Side-chain chemistry at a nanobody interface with UhpA

The surface that the starting nanobody covered on UhpA, a bacterial transcriptional regulator, had three parts: a helix end with exposed backbone groups, a largely hydrophobic face on the C-terminal helix, and a short strand near the N-terminus. All structures here were modelled, and every judgment of binding came from calculation rather than experiment.

Target sequence: MATGGCYLTPDIAVKLAAGRQDPLTKRERQVAEKLAQGMAVKEIAAELGLSPKTVHVHRANLMEKLNVSNDVELARRMFDGWQ

Starting nanobody: DVQLVESGGGLVQAGGSLRLSCAASGFTFSSYNMYWGRQAPGKGREWVSGIARGGGTTAYASSVKGRFTISRDNAKNTLYLQMNNLKPEDTALYYCVKPNYLGSSGFSISPLDFYWGQGTQVTVSS

Residues are numbered sequentially along each chain, not by an antibody scheme. Every replacement was in the binder, and each variant was compared with the parent sequence, meaning the best design up to that point.

The first variant combined A59P in CDR2 with P99R in CDR3. Ala59 had rested against target Val72 and Glu73, and Pro99 against target Gln37. Predicted binding was greatly reduced, and the complex could not be modelled reliably. Proline may have distorted the backbone at 59, or arginine may have been too long and charged for 99.

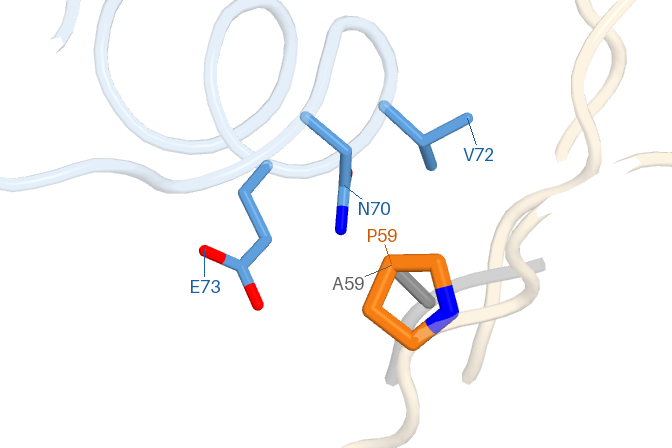
A59P beside target Asn70, Val72 and Glu73, with the old side chain gray, the new one orange and target residues blue. In every panel, a dashed line is a polar contact in that particular model; the discussion ignores those that don't recur across predictions.

N33D and Y35N altered CDR1. Asn33 had hydrogen-bonded to the backbone of target Leu35 and Gln37, while Tyr35 bonded to that of target Ala36 and lay against Ala75. The modelled interaction got much weaker, with no trustworthy pose. Aspartate lacks the amide that lets asparagine donate to a backbone carbonyl, and asparagine has far less reach than tyrosine, so either could have loosened the hold on the helix end.

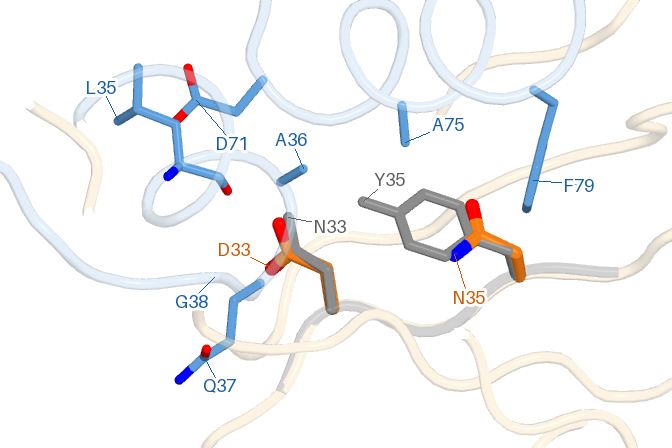
N33D and Y35N, overlaid on the parent pose, near target Leu35, Ala36, Gln37 and Ala75.

Y32I, G50W and L112Q touched all three CDRs. Tyr32 had contacted target Gln37, Gly50 had grazed target Val72, and Leu112 had met target Glu33 and Met78. This variant was predicted to bind far more weakly and had no dependable placement. Crowding by tryptophan where glycine had no side chain was a plausible cause, though not an isolated one.

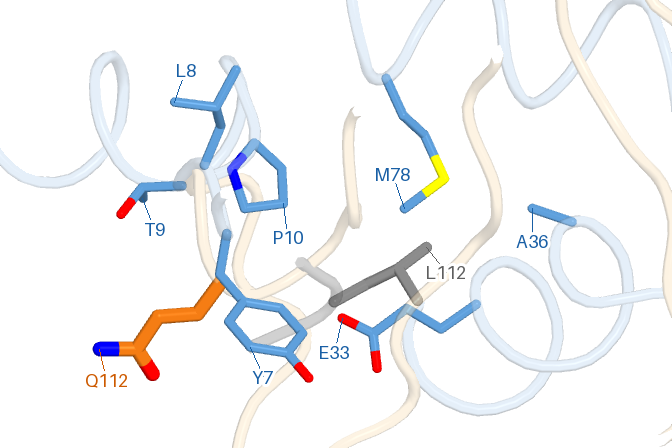
L112Q, overlaid on the parent pose, near target Leu8, Glu33 and Met78.

R53Y came with Y101G. In CDR2, Arg53 had formed a salt bridge with target Glu43 and a hydrogen bond to the Gly38 backbone; in CDR3, Tyr101 had leaned on target Lys34. Predicted binding fell sharply, and no reliable pose emerged. Tyrosine could not supply the lost positive charge, and glycine may have made CDR3 too flexible.

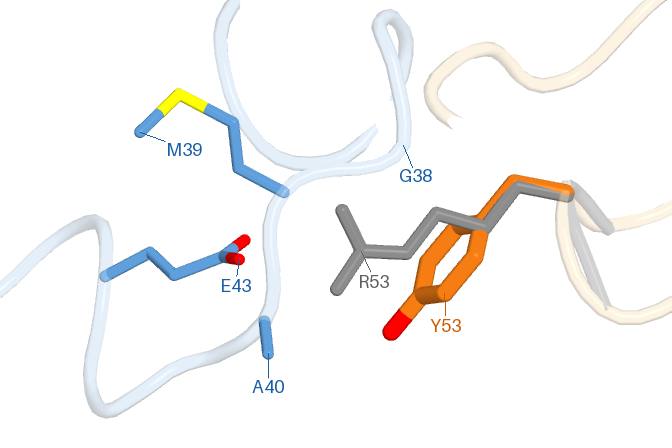
R53Y, overlaid on the parent pose, near target Gly38 and Glu43.

G50R and R53K replaced the glycine near target Val72 and the arginine paired with target Glu43. The modelled interaction was much weaker, and the binder's position uncertain. Because lysine kept the charge at 53, the bulky arginine at 50 was the likelier problem, although lysine also offers fewer hydrogen-bonding options than arginine.

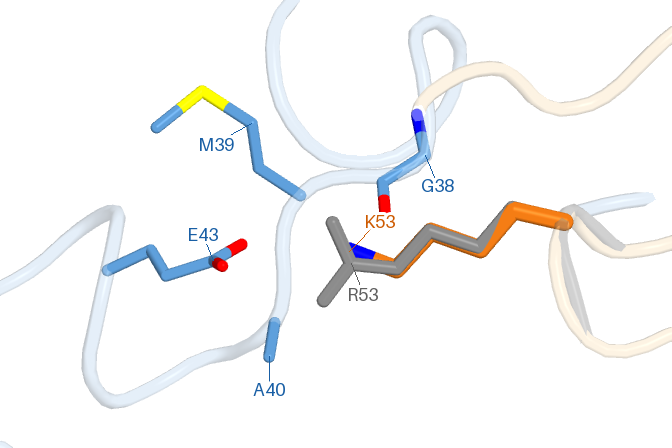
R53K, overlaid on the parent pose, near target Gly38 and Glu43.

The next variant carried Y32F, T57S and G106F. Tyr32 had lain against target Gln37, Thr57 in CDR2 against target Asn70 and Val72, and Gly106 in CDR3 had brushed target Lys26. Predicted binding was essentially unchanged. The pose moved, Phe32 and Ser57 kept only faint contacts, and Phe106 found no steady partner, suggesting that these positions contributed little.

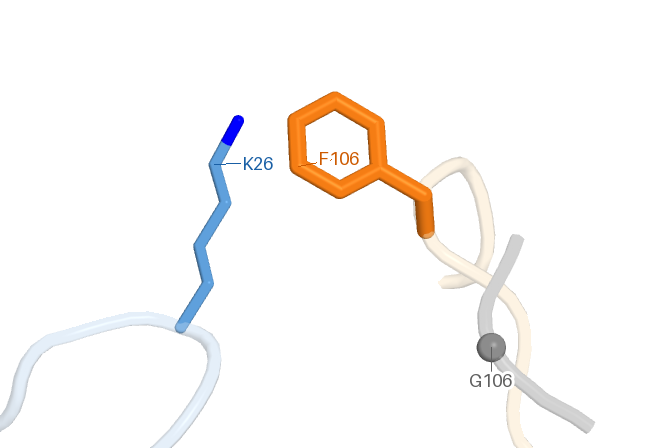
G106F near target Lys26, with the parent binder overlaid on the new pose.

T57D and P99T changed the threonine beside target Asn70 and Val72 and the proline beside target Gln37. The modelled interaction stayed about as strong. In a shifted pose, Asp57 kept only Asn70, Thr99 still met Gln37, and binder Tyr101 gained a backbone hydrogen bond with Gln37. The loss and gain may have cancelled.

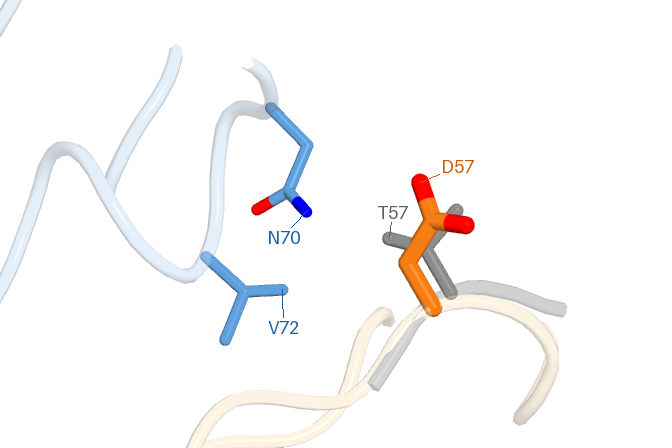
T57D beside target Asn70 and Val72.

N33D was then combined with T57L and F107V. Asn33 had bonded to the target's helix end, Thr57 had touched target Asn70 and Val72, and Phe107 in CDR3 had no stable contact. Predicted binding was greatly reduced, leaving no credible pose. Both variants containing Asp33 had now fared badly, consistent with a carboxylate being unwelcome beside backbone carbonyls, though neither tested it alone.

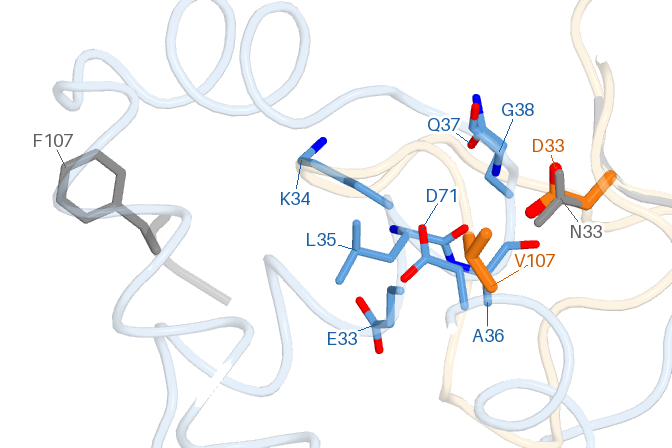
N33D and F107V, overlaid on the parent pose, with target Glu33, Leu35, Gln37 and Gly38.

P99L and D113Y both lay in CDR3, where Pro99 had touched target Gln37 and Asp113 target Tyr7. Predicted binding was improved, and this became the parent sequence. Leu99 reached target Ala36 as well as Gln37, while Tyr113 stayed against Tyr7. Binder Arg45 and Leu112 picked up target Trp82 and Pro10 respectively, although binder Ala59 lost target Glu73. Fuller nonpolar packing at 99, an aromatic partner for Tyr7, or both could explain the gain.

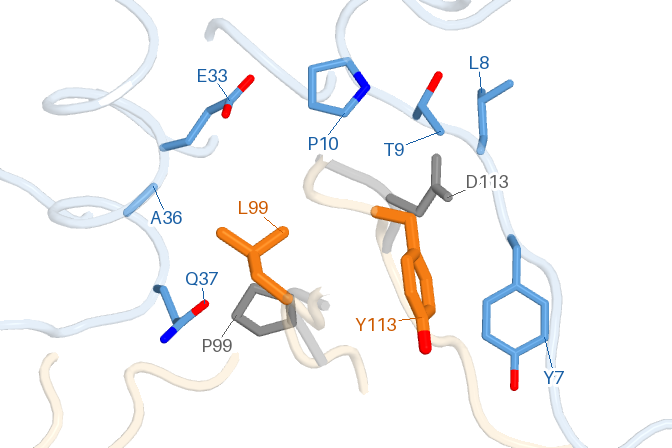
D113Y and P99L with target Tyr7, Ala36 and Gln37.

A52S, Y101P and F107S followed. Ala52 in CDR2 had skimmed target Val72, Tyr101 now only grazed target Lys34, Gln37 and Glu47, and Phe107 had no steady partner. The modelled interaction got stronger, and all three were carried forward. Pro101 settled against Gln37, while the serines added no contacts and some packing against target Pro10, Phe79 and Trp82 disappeared. The contacts did not readily explain the improvement; proline may have steadied the loop.

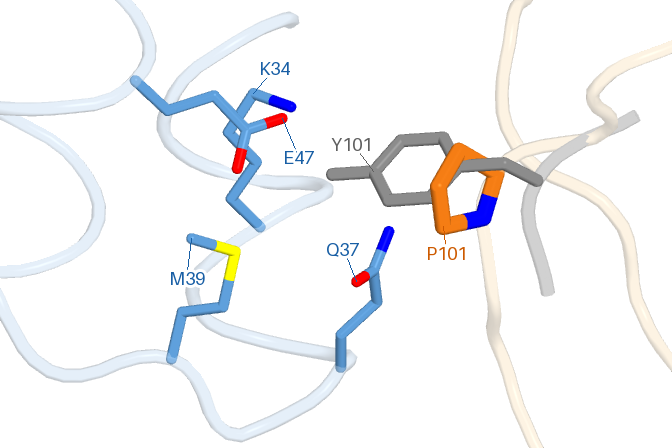
Y101P near target Lys34, Gln37 and Glu47.

Y35M, L99Q and L112R were tried together. Tyr35 had bonded to target Ala36 and touched Val72 and Ala75, Leu99 had covered target Ala36 and Gln37, and Leu112 had met target Glu33. Predicted binding was about the same. The pose shifted: Met35 lost the hydrogen bond but lay against target Ala75 and Phe79, and Arg112 had no steady contact. New hydrogen bonds, from Gln99 to the target Glu33 backbone and between binder Arg45 and target Gln83, may have compensated.

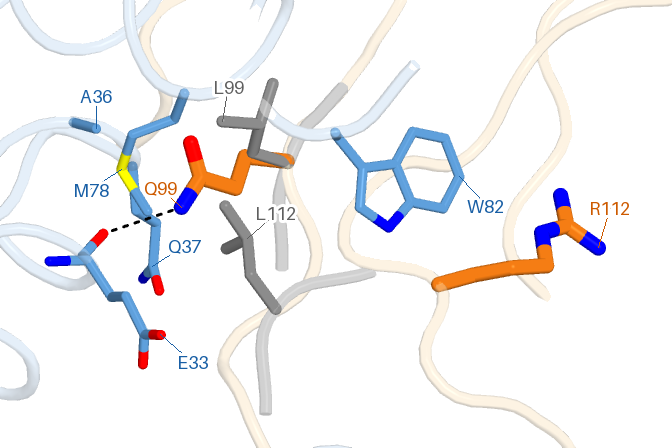
L112R and L99Q near target Glu33, Ala36 and Gln37, with the parent binder overlaid on the new pose.

G106A, I109L and L112I were conservative CDR3 replacements. Gly106 had no lasting contact, Ile109 had brushed target Arg29, and Leu112 had rested on target Glu33. The modelled interaction hardly changed. Ile112 touched target Met78 as well as Glu33, and the other two remained peripheral, as might be expected from such similar side chains.

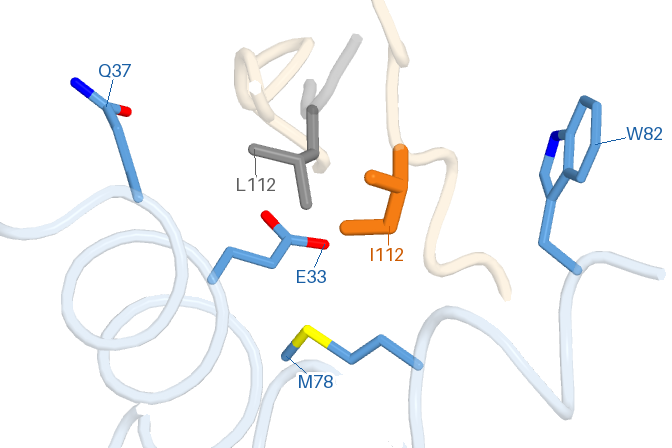
L112I near target Glu33 and Met78.

G103D and S110G altered a CDR3 glycine with no steady contact and a serine that had skimmed target Glu33. Predicted binding was effectively unchanged. Asp103 stayed clear of the target and Gly110 only brushed target Lys34, so this stretch probably faced mostly solvent.

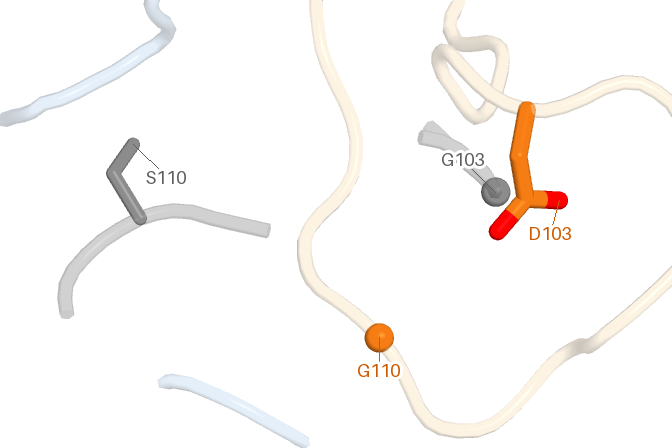
S110G and G103D, with the parent binder overlaid on the new pose and no target residue near enough to draw.

L99I and P101A replaced the leucine against target Ala36 and Gln37 and the proline against Gln37. This variant was predicted to bind more tightly and became the parent sequence. In an altered pose, Ile99 bridged target Gln37 and Phe79, and Ala101 met target Glu33 and Lys34 and made a backbone hydrogen bond with Gln37. Further along, binder Pro111 reached target Tyr7, and binder Leu112 and Phe114 paired backbone to backbone with target Leu8 and Cys6. Removing proline's constraint may have let CDR3 align with the strand, but the two replacements were not separated.

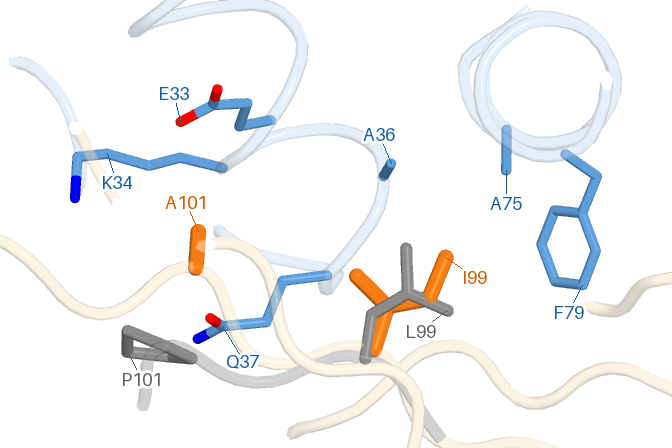
L99I and P101A near target Glu33, Lys34, Gln37 and Phe79, with the parent binder overlaid on the new pose.

G50L and I99V changed the glycine grazing target Val72 and the isoleucine spanning target Gln37 and Phe79. Predicted binding dropped steeply. Leu50 pressed against Val72, but binder Thr57 and Ala59 lost target Asn70 and Val72, and binder Asn33 lost its bond to target Leu35. The shorter Val99 scarcely reached Gln37. Leucine probably wedged CDR2 away from the surface, and valine may have left a gap.

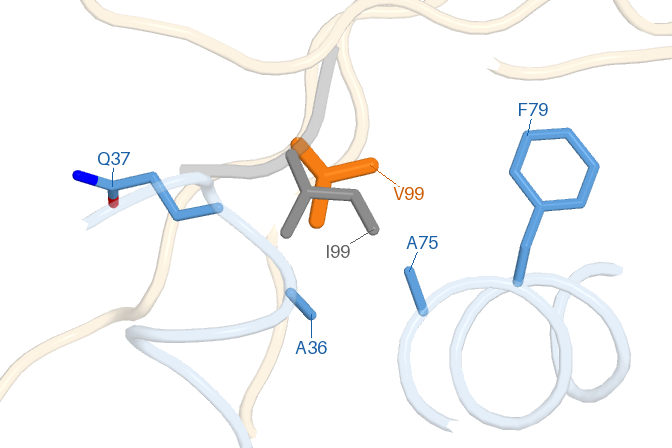
I99V near target Gln37 and Phe79.

Y35F and F114K altered two aromatics. Tyr35 had bonded to target Ala36 and touched Val72, Ala75 and Phe79; Phe114 had paired with target Cys6 and nestled among Leu8, Met78, Phe79 and Trp82. The modelled interaction got weaker. Phe35, lacking the hydroxyl, kept only Ala75, Lys114 kept only Phe79, and the backbone pairing with Cys6 and Leu8 was lost. A charged side chain probably suited this hydrophobic pocket poorly, and the missing hydroxyl may have added to the cost.

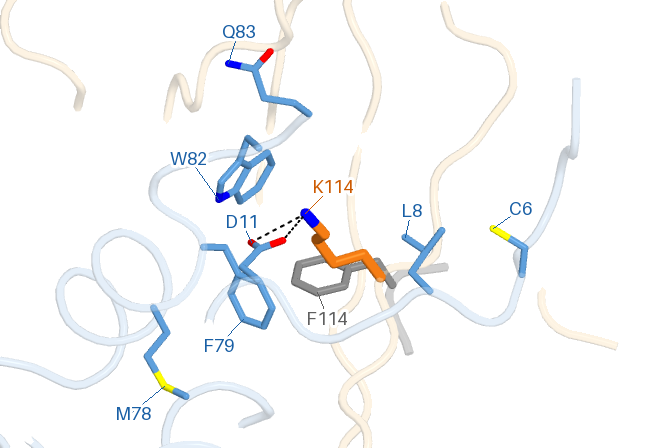
F114K among target Cys6, Leu8, Met78, Phe79 and Trp82.

G50A and F114V enlarged the residue near target Val72 and shrank the one among target Leu8, Met78, Phe79 and Trp82. Predicted binding was reduced. Val114 kept the backbone bond to target Cys6 but reached only Leu8, suggesting that it was too small for the pocket. Ala50 touched Val72 while binder Ala59 lost it, hinting that even a methyl group crowded this spot.

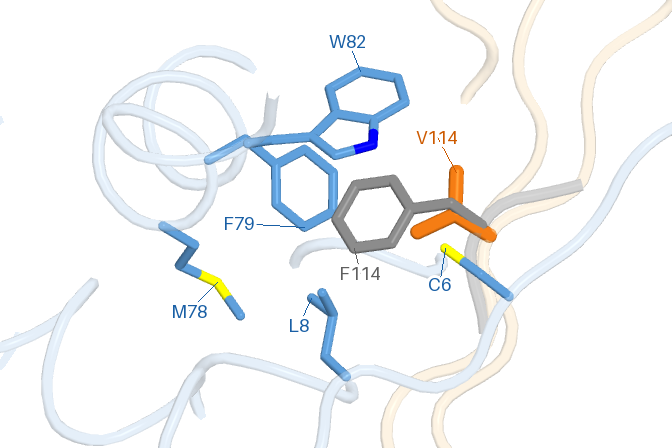
F114V among target Leu8, Met78, Phe79 and Trp82.

Y35R, S110R and Y113I came together. Tyr35 had linked the target Ala36 backbone to the hydrophobic face, Ser110 had grazed target Pro10 and Glu33, and Tyr113 had lain against target Tyr7. The variant was predicted to bind much more weakly and could not be placed with confidence. Burying arginine at 35 near target Arg76 was a likely cause, though the other replacements could have contributed.

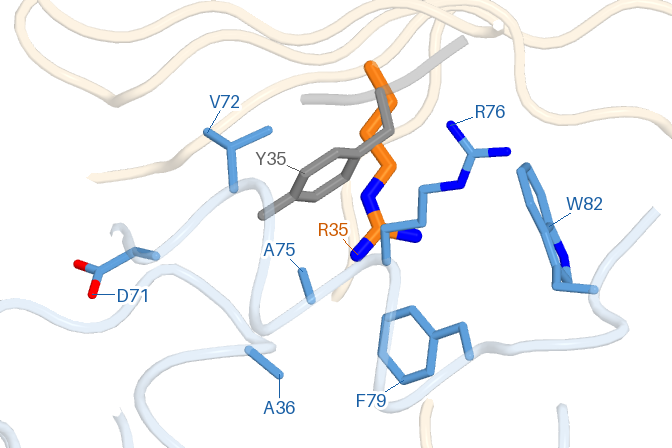
Y35R among target Ala36, Val72, Ala75, Arg76 and Phe79.

The best design overall was the parent sequence established by L99I and P101A. It differed from the start by A52S, P99I, Y101A, F107S and D113Y, had a confidently modelled interface, and was predicted to bind far more tightly.

Final sequence: DVQLVESGGGLVQAGGSLRLSCAASGFTFSSYNMYWGRQAPGKGREWVSGISRGGGTTAYASSVKGRFTISRDNAKNTLYLQMNNLKPEDTALYYCVKINALGSSGSSISPLYFYWGQGTQVTVSS

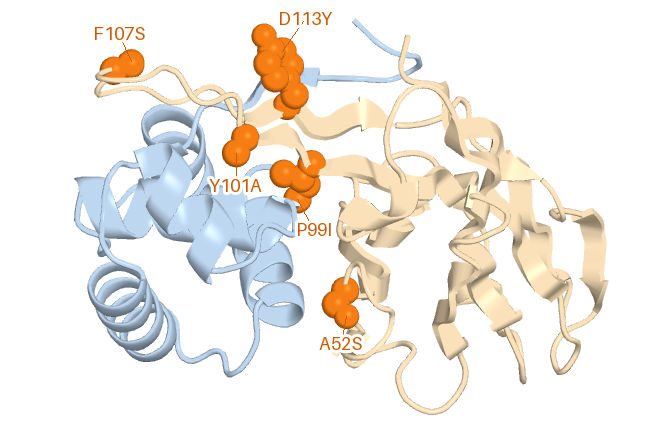
The final complex, with the target pale blue, the binder pale orange and side chains that differ from the start as orange spheres.

The predictions favored a binder that held all three parts of this surface, with the caution that no replacement was tested alone. At the helix end, they favored hydrogen-bond donors for the backbone of target Leu35 to Gly38, supplied by binder Asn33, Tyr35 and Arg53, with the arginine also pairing with target Glu43. Beside target Gln37, the best combination was a hydrophobic isoleucine at binder position 99, long enough to reach target Phe79, and a small alanine at 101.

Along the strand, they favored CDR3 backbone pairing with target Cys6 and Leu8, with binder Tyr113 against target Tyr7. The pocket of target Leu8, Met78, Phe79 and Trp82 appeared to want a large aromatic such as binder Phe114, with framework Trp47 and Trp116 covering the surface nearby. Binder positions 57, 103, 106, 107, 109, 110 and 112 each tolerated some change. The things to avoid, as far as the models showed, were any side chain at binder position 50, aspartate at 33, a charge at 35 or 114, and too little bulk at 114.